Mutating a nanobody against DNA polymerase-3 subunit theta

The target was DNA polymerase-3 subunit theta from Thorsellia, or possibly one domain of it.

Target sequence: MKTEHNLAKLDTIAQQKLQVDMAASSVAYHEKYQQFVNLAEVSRNQPPELQSYFMERLDYYRQLSQTIGVLESIED

Starting nanobody, numbered sequentially along the chain: QVQLVESGGGLVQAGGSLRLSCAASGISISLSIVGWYRQAPGKERELVAGIAIDGRTIYYADSVKGRFTISRDNAKNTVYLQMNSLKPEDTAVYYCAAFNFSRAASFYWGQGTQVTVSS

The predicted pose of the binder on its target:
């Protein structure tokens, strides 16, 4: 028998980390543009073993967001 | 306008190699979480390789681990998938996808490139 909860256990830790990375980047993006985001809820939705990783990546994206509006991309 | 263009697909014998490229315009790959997905006929699209913005996390599906390598060249704004030891089971349309931080944290998709592995 398979449930929705068992399907979540099939993801590798690395795949889970990429999903956590995306969530953290979304939070930082919303913060940059002063859009509401419930950080506690987003953090709670991440795998428990990746909570510290989420906070590390959030800090990274918060720092990155401070440079994006100043840097004009020459590649595009 | 954002565009991702895959290339490098084709027909190859089992055991052979191909290198897929994904050239981006309108977004910076250096500000993207990037992945390669594939979809075989009648199957769901699956993530085969992914890499975080700063390379902190790299993912490979078990079916390709040790055979495929994701990489990127930020100066060329291009992402690569080196595919070695190809098997008929790797036959699929391969799609590049980017989750770009600076463009509303949105996914962008390429049009796909066909990889066919014979025998």
């Amino acid at each position: 028998m398979k449930t929705e909860h068992n399907l979540a256990k099939l993801d590798t830790i690395a795949q889970q980390k990429l999903q956590v990375d995306m969530a953290a980047s979304s939070v930082a993006y919303h913060e940059k543009y002063q859009q509401f985001v419930n950080l506690a809820e987003v953090s709670r939705n991440q795998p428990p073993e990746l909570q510290s990783y989420f906070m590390e990546r959030l800090d990274y994206y918060r720092q990155l967001s401070q440079t994006i509006g100043v840097l004009e991309s020459i590649e595009d | 306008q954002v565009q991702l263009v895959e290339s490098g697909g084709g027909l190859v014998q089992a055991g052979g190699s191909l290198r897929l490229s994904c050239a981006a315009s309108g977004i910076s790959i250096s500000l993207s979480i990037v992945g390669w997905y594939r979809q075989a006929p009648g199957k769901e699209r699956e993530l085969v390789a992914g890499i975080a913005i700063d390379g902190r996390t790299i993912y490979y599906a078990d079916s390709v681990k040790g055979r495929f390598t994701i990489s990127r060249d930020n100066a060329k704004n291009t992402v690569y998938l080196q595919m070695n030891s190809l098997k008929p089971e790797d036959t699929a349309v391969y799609y590049c996808a980017a989750f770009n931080f600076s463009r509303a944290a949105s996914f962008y998709w390429g049009q796909g490139t066909q990889v066919t592995v014979s025998s």

Every structure and binding outcome here was predicted by computation, and none came from an assay.

1. We began with p.Ile33Ala in the binder's CDR1, where isoleucine rested against the target's Asp21 and Met22. Our calculations indicated that this mutation disfavored complex formation. The mutant had no reliable placement on the target, perhaps because alanine was too short to preserve that packing. The starting design stayed.

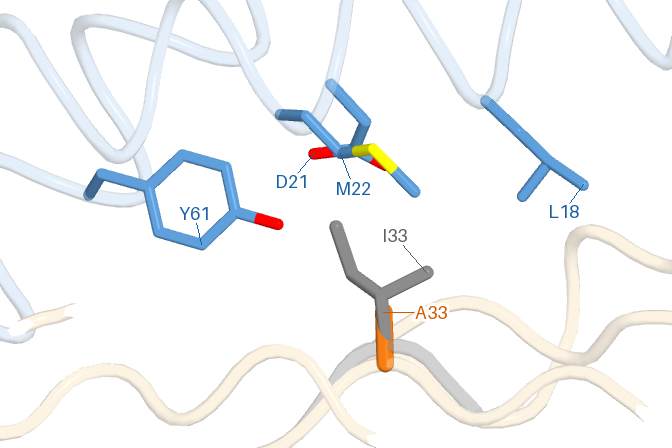
The p.Ile33Ala mutant is overlaid on the earlier pose, with the old side chain gray, the new one orange, and target Leu18, Asp21, Met22 and Tyr61 blue. In every panel, a dashed line is a polar contact in that particular model; the text counts only contacts that most of the models share.

2. Next came p.Ile51Pro in CDR2, where isoleucine only grazed target Leu18. The predicted interaction lost strength against the best design so far. No trustworthy complex emerged. With so little contact to lose, the likelier cost was proline distorting the binder's backbone.

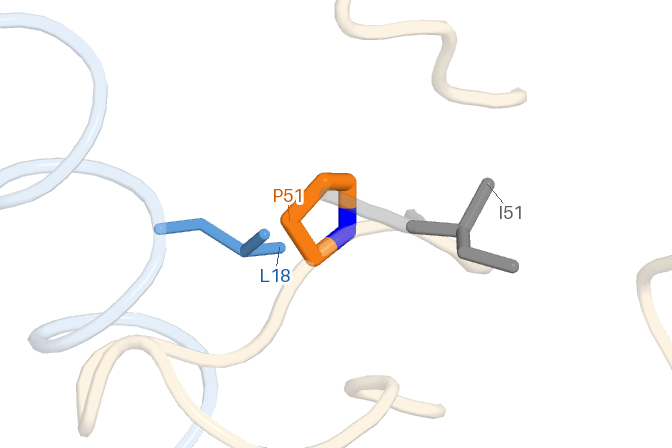
The p.Ile51Pro mutant is overlaid on the earlier pose beside target Leu18.

3. In CDR3, p.Phe101Ile replaced a ring that lay against target Ser25, Ala28, Tyr29, Tyr61, Leu64, Ser65 and Ile68. The computed affinity roughly equaled that of the best design so far. Isoleucine kept only Ser25, Tyr61 and Ile68, and binder Ala104 lost its backbone hydrogen bond to target Tyr29. The ring's broad footprint apparently added little, though phenylalanine stayed.

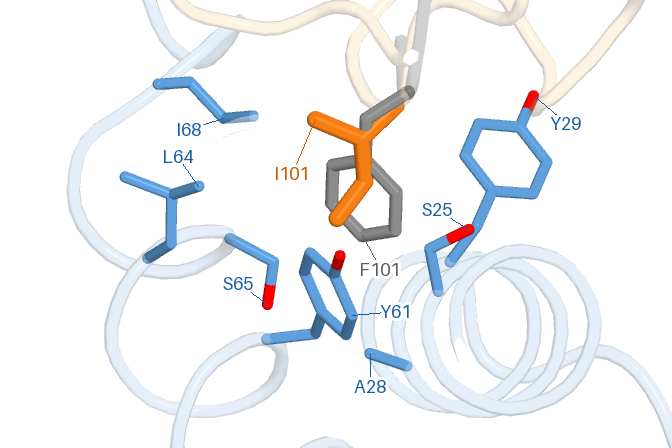
Here p.Phe101Ile appears among target Ser25, Ala28, Tyr29, Tyr61, Leu64, Ser65 and Ile68.

4. Also in CDR3, p.Phe99Leu changed a residue packed against target Met22. Afterward, the binder was predicted to hold on more loosely than the best design so far. Its position was uncertain, but another hydrophobic side chain seemed insufficient to replace the ring.

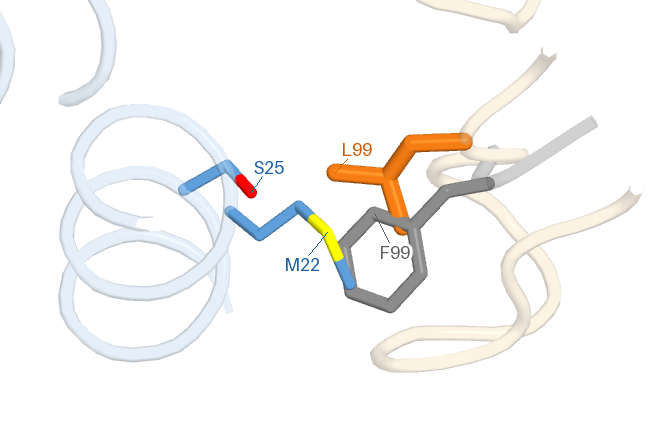
The mutation p.Phe99Leu is shown with target Met22 and Ser25.

5. The mutation p.Phe107Tyr added a hydroxyl to another CDR3 ring touching target Met22. It made no appreciable difference to predicted binding and was not kept. Tyrosine still met Met22, while binder Ser102 slipped off target Ile68. The hydroxyl apparently found no useful partner.

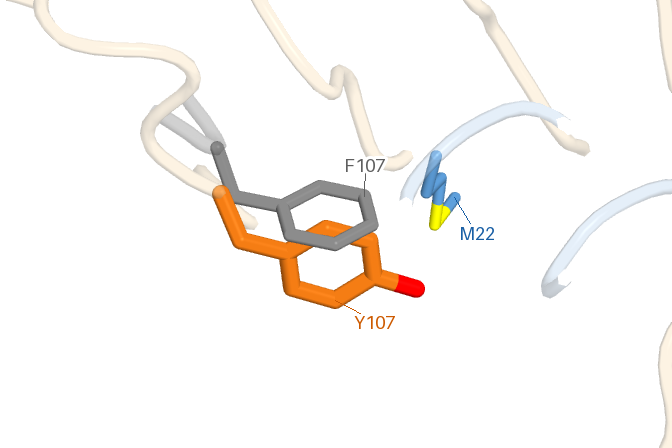
Here p.Phe107Tyr is drawn beside target Met22.

6. The double mutant p.Phe99Ile/p.Ser102Arg changed residues touching target Met22 and Ile68, respectively. Our calculations indicated that the pair disfavored complex formation. There was no dependable structure to inspect. The loss echoed leucine at binder position 99, but either mutation could have been responsible.

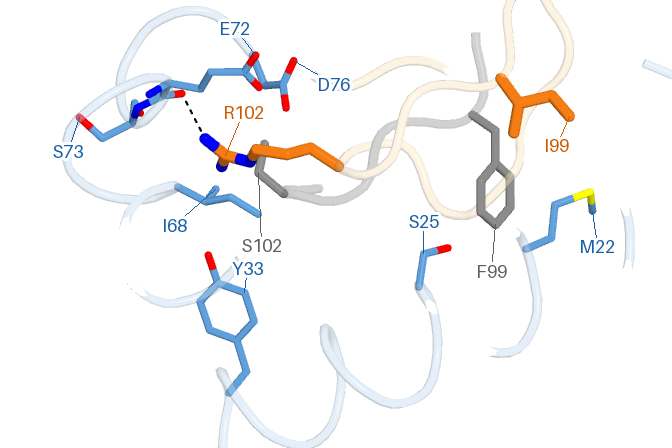
The pair p.Phe99Ile/p.Ser102Arg appears with target residues including Met22, Ser25, Ile68 and Glu72.

7. With p.Ile33Phe, a ring replaced the isoleucine lying against target Asp21 and Met22. The modelled interaction lost strength against the best design so far, and no clear binding arrangement emerged. Since alanine had also lost ground, this spot probably favored isoleucine's intermediate size.

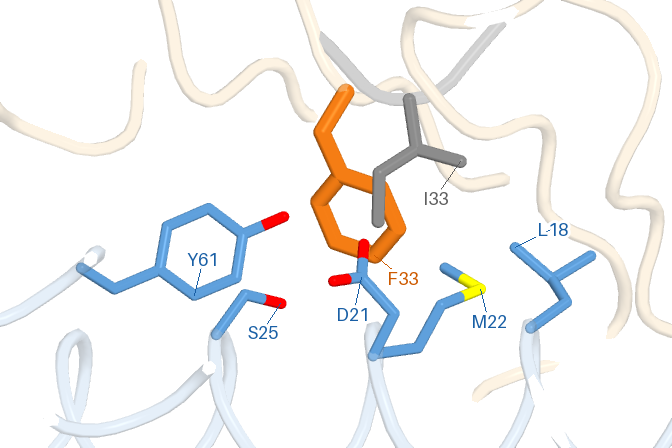
Target Leu18, Asp21, Met22, Ser25 and Tyr61 are drawn around p.Ile33Phe.

8. Then p.Ile53Met/p.Ser102Thr altered a CDR2 contact with target Tyr61 and a CDR3 contact with target Ile68. The predicted affinity about matched that of the best design so far. Both contacts survived, and threonine also reached target Glu72. These conservative replacements seemed to do much the same job, and neither was carried forward.

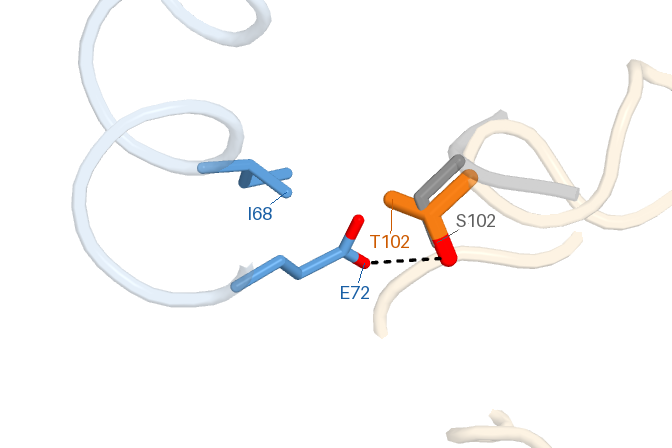
The mutation p.Ser102Thr is shown with target Ile68 and Glu72.

9. In CDR2, p.Arg56Thr removed an arginine that leaned on target Tyr53 and Arg57 and formed a salt bridge with target Glu56. The binder was expected to hold on about as tightly as before, so arginine stayed. Threonine merely brushed Tyr53 and Arg57, and binder Ser102 left target Ile68. Relief from repulsion between the arginines may have offset the lost salt bridge.

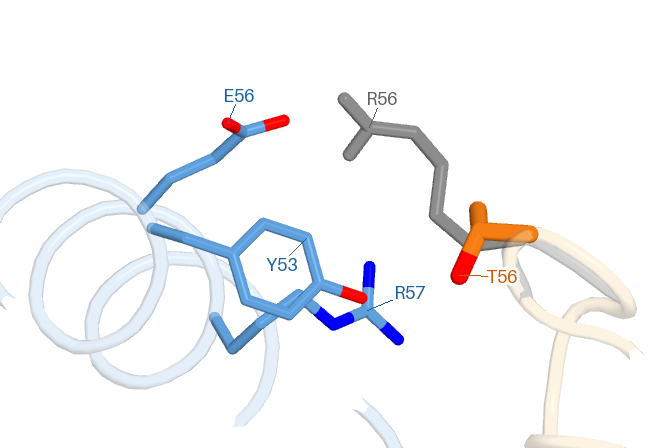
Here p.Arg56Thr appears beside target Tyr53, Glu56 and Arg57.

10. Still on the starting design, p.Phe99Gln put an amide where the ring met target Met22. This made predicted binding far stronger, and the mutant became the best design so far. Glutamine kept the packing and hydrogen-bonded to the Met22 backbone and target Ser25, which neither phenylalanine nor leucine side chains could do. That plausibly explained the gain, although the whole binder also shifted. Its framework Leu47 reached target Ala14, and its Tyr59 met target Lys17 and hydrogen-bonded to Asp21. Meanwhile, binder Arg56 lost both its salt bridge and its like-charge encounter, and binder Thr57 lost a hydrogen bond to target Tyr53.

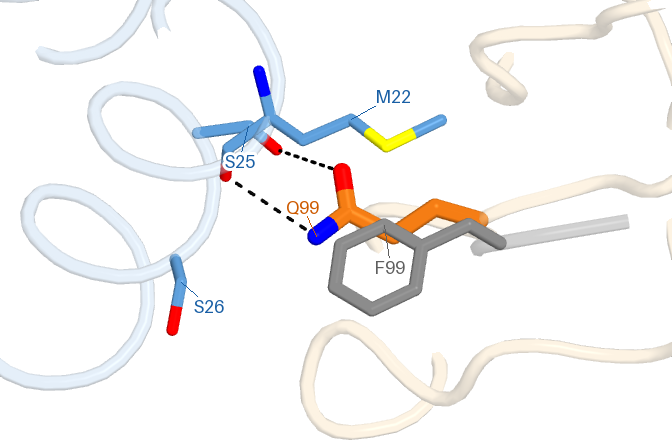
Target Met22, Ser25 and Ser26 are drawn around p.Phe99Gln.

11. Next was p.Ala104Ser/p.Ala105Pro/p.Phe107Leu in CDR3. The old residues touched target Tyr29, Ser26 and Met22, respectively, with a backbone hydrogen bond to Tyr29. Our calculations indicated that the combination favored complex formation, and it was carried forward. Serine kept the backbone bond, leucine kept Met22, and proline spread across target Ser26, Tyr29 and His30. Binder Gln99 lost its bond to target Ser25, and binder Phe101 left Tyr29. Proline may have added packing and stiffened the loop, but this mutant could not apportion the credit.

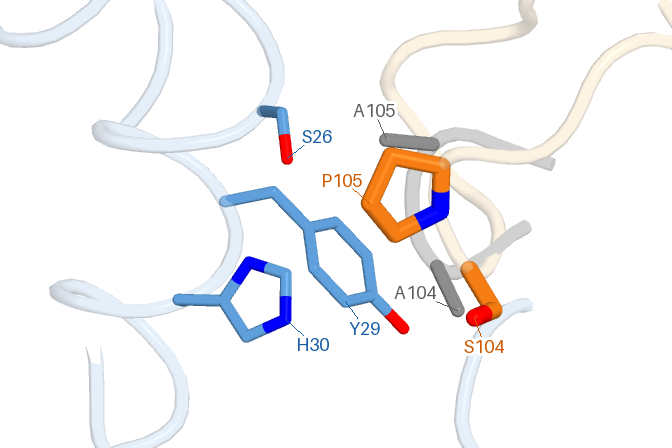
The mutations p.Ala104Ser/p.Ala105Pro appear with target Ser26, Tyr29 and His30.

12. Then p.Phe101Arg replaced the ring now resting on target Ser25, Ala28, Tyr61, Leu64, Ser65 and Ile68. The predicted interaction gained strength over the best design so far, and arginine was kept. It lay along target Ala28, Tyr29 and Ile68 and hydrogen-bonded to Ser65, while binder Ile33 left target Asp21. A long chain with a polar tip seemed to suit this partly polar surface.

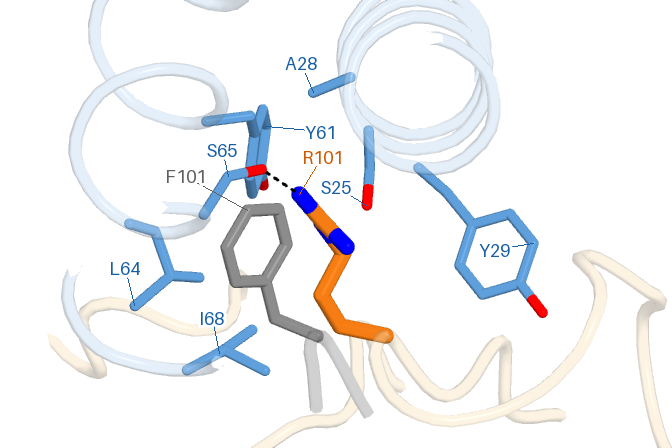
Here p.Phe101Arg appears among target Ser25, Ala28, Tyr29, Tyr61, Leu64, Ser65 and Ile68.

13. In p.Ser102Glu/p.Ser106Lys, the first serine had only skimmed target Tyr29, Ile68 and Glu72, and the second had no consistent contact. The computed affinity exceeded that of the best design so far, and both mutations stayed. Glutamate settled against Ile68, lysine found no steady partner, and binder Ser104 gained another hydrogen bond to Tyr29. The loop may have been better seated, though neither mutation could be credited alone.

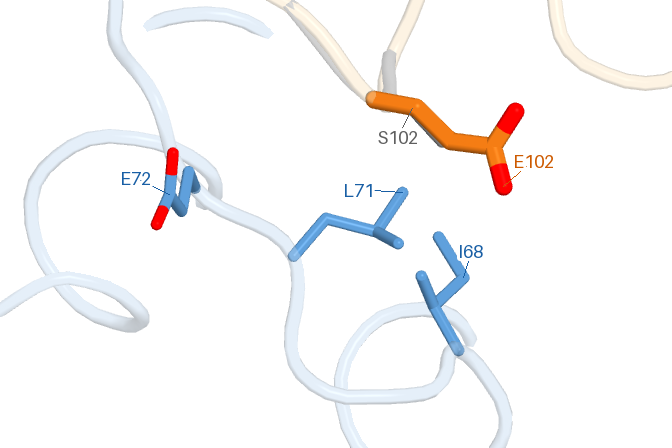
The mutation p.Ser102Glu is shown with target Ile68, Leu71 and Glu72.

14. The mutant p.Gly50Glu/p.Glu102Arg/p.Pro105Asn changed a CDR2 glycine grazing target Leu18, the glutamate on target Ile68, and the proline on target Ser26, Tyr29 and His30. The binder was predicted to hold on far more loosely than the best design so far and could not be placed reliably. Crowding at the former glycine, charge reversal and the loss of proline were all possible causes.

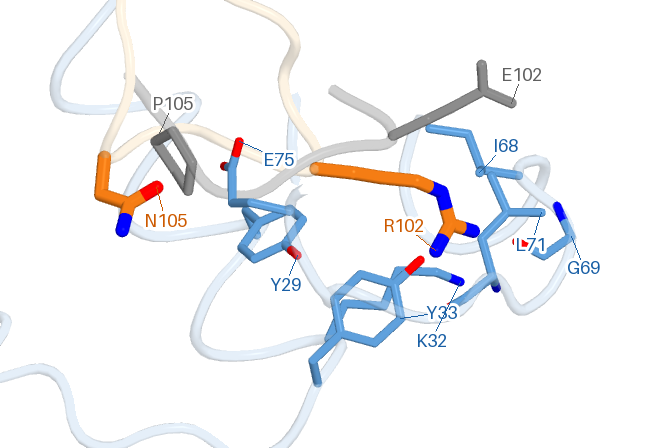
The mutations p.Glu102Arg/p.Pro105Asn are overlaid on the earlier pose near target residues including Tyr29, Lys32, Tyr33 and Ile68.

15. Back in CDR1, p.Ile33Thr changed the isoleucine resting on target Met22. This made modelled binding weaker. Threonine still touched Met22, but binder Ser104 lost a hydrogen bond to target Tyr29. Taken with alanine and phenylalanine, the result suggested that both size and hydrophobic character mattered here.

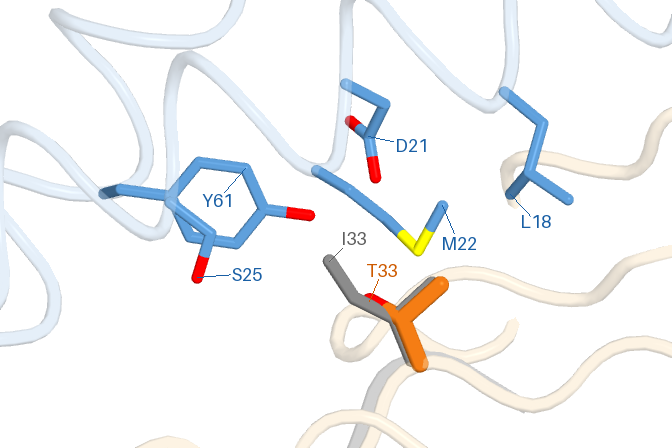
Target Leu18, Asp21, Met22, Ser25 and Tyr61 are drawn around p.Ile33Thr.

16. With p.Arg101Met, the binder gave up the arginine that touched target Ala28, Tyr29 and Ile68 and hydrogen-bonded to Ser65. Our calculations indicated that this strongly disfavored complex formation. Methionine lay against target Ser25, Tyr61 and Ser65 without that bond, pointing to the value of arginine's polar tip. Binder Gln99 regained its bond to Ser25, but CDR2 lost a backbone bond to target Tyr60 and some packing on target Arg57, whose charge again lay near binder Arg56.

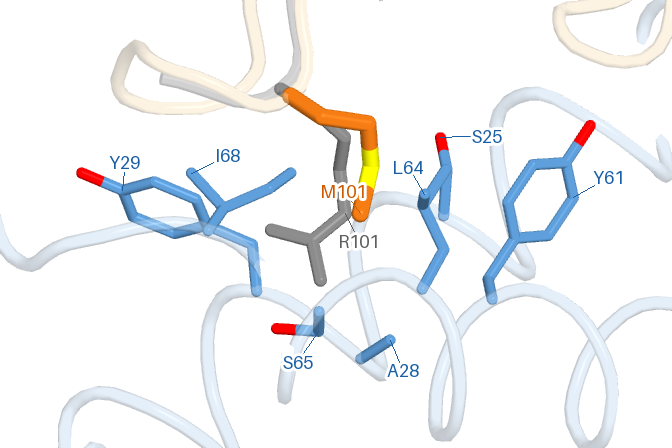
Here p.Arg101Met appears among target Ser25, Ala28, Tyr29, Tyr61, Leu64, Ser65 and Ile68.

17. Next, p.Pro105Val replaced the proline spanning target Ser26, Tyr29 and His30. The predicted interaction lost a great deal of strength against the best design so far. Valine kept Ser26 and Tyr29 but missed His30, and binder Ser104 lost its hydrogen bonds to Tyr29. Proline's ring had probably held its neighbor in position to make them.

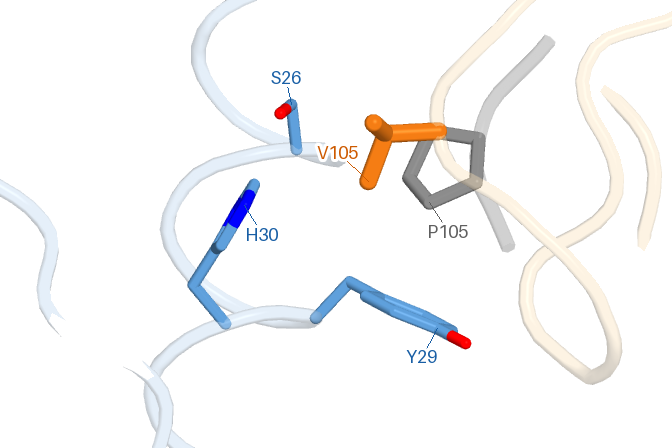
The mutation p.Pro105Val is shown with target Ser26, Tyr29 and His30.

18. The pair p.Arg101Ile/p.Arg103Phe removed the arginine bonded to target Ser65 and another that just brushed target Tyr29. The computed affinity trailed far behind that of the best design so far. Isoleucine met target Tyr61 and Leu64, while phenylalanine hardly engaged Tyr29. Elsewhere, hydrogen bonds to target Gln15 and Asp21 disappeared, along with packing on target Arg57. Losing binder Arg101 was the likelier cause, given the methionine result.

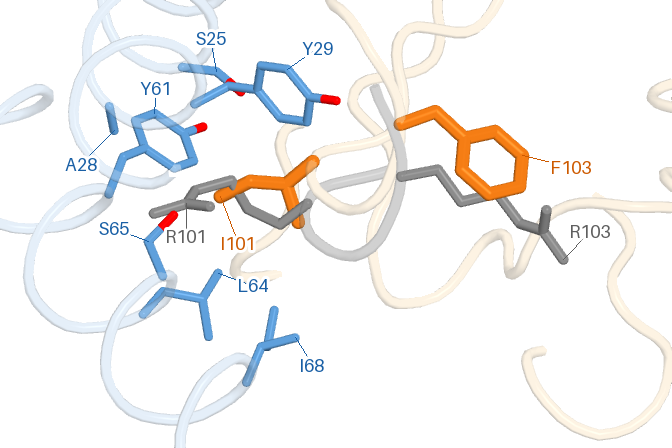
The pair p.Arg101Ile/p.Arg103Phe appears with target residues including Tyr29, Tyr61, Leu64 and Ser65.

19. In CDR2, p.Asp54Leu replaced an aspartate that formed a salt bridge with target Arg57 and met target Tyr60 through packing and a backbone hydrogen bond. The binder was predicted to hold on much more loosely than the best design so far. No credible complex emerged, possibly because leucine could not supply the charge that had anchored this loop.

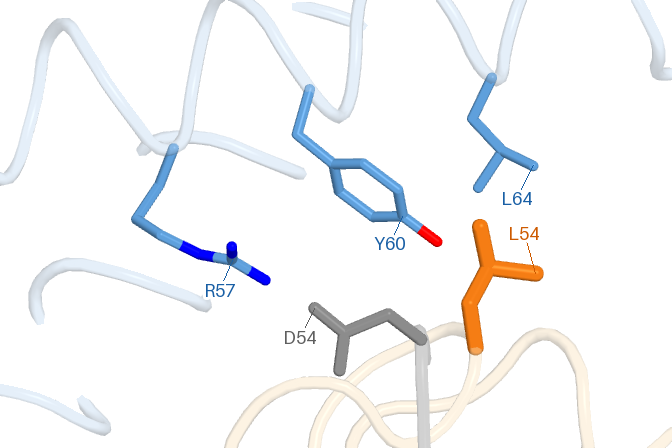
The p.Asp54Leu mutant is overlaid on the earlier pose beside target Arg57, Tyr60 and Leu64.

The best design overall was mutant 13, which carried p.Phe99Gln/p.Phe101Arg/p.Ser102Glu/p.Ala104Ser/p.Ala105Pro/p.Ser106Lys/p.Phe107Leu. It was predicted to bind far better than the starting design, with a confidently modelled interface.

Its sequence was: QVQLVESGGGLVQAGGSLRLSCAASGISISLSIVGWYRQAPGKERELVAGIAIDGRTIYYADSVKGRFTISRDNAKNTVYLQMNSLKPEDTAVYYCAAQNRERSPKLYWGQGTQVTVSS

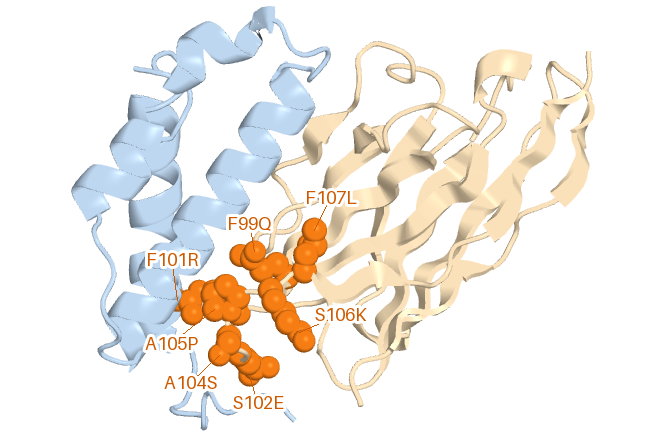
The whole final complex is shown with the target pale blue, the binder pale orange, and side chains that differ from the start as orange spheres.

So what did this target want from a binder? Against its largely helical surface, the predictions favored a CDR3 that combined packing with hydrogen bonds. That meant glutamine at 99 to reach the backbone of target Met22, arginine at 101 to reach target Ser65, and proline at 105, apparently bracing binder Ser104 against target Tyr29. The binder's Glu102, Ser104, Lys106 and Leu107 were favored only in combinations, so their separate worth remained unknown.

Outside CDR3, the predictions favored a medium-sized hydrophobic side chain at 33 against target Met22 and an acidic one at 54 facing target Arg57. Binder Leu47 and Tyr59 covered target Ala14 and Leu18 but were never varied, while binder positions 53, 56 and 107 tolerated the replacements tried. The changes to avoid were shrinking or enlarging the binder's Ile33, putting proline at 51 or leucine at 54 or 99, and trading its Arg101 or Pro105 for an ordinary hydrophobic side chain.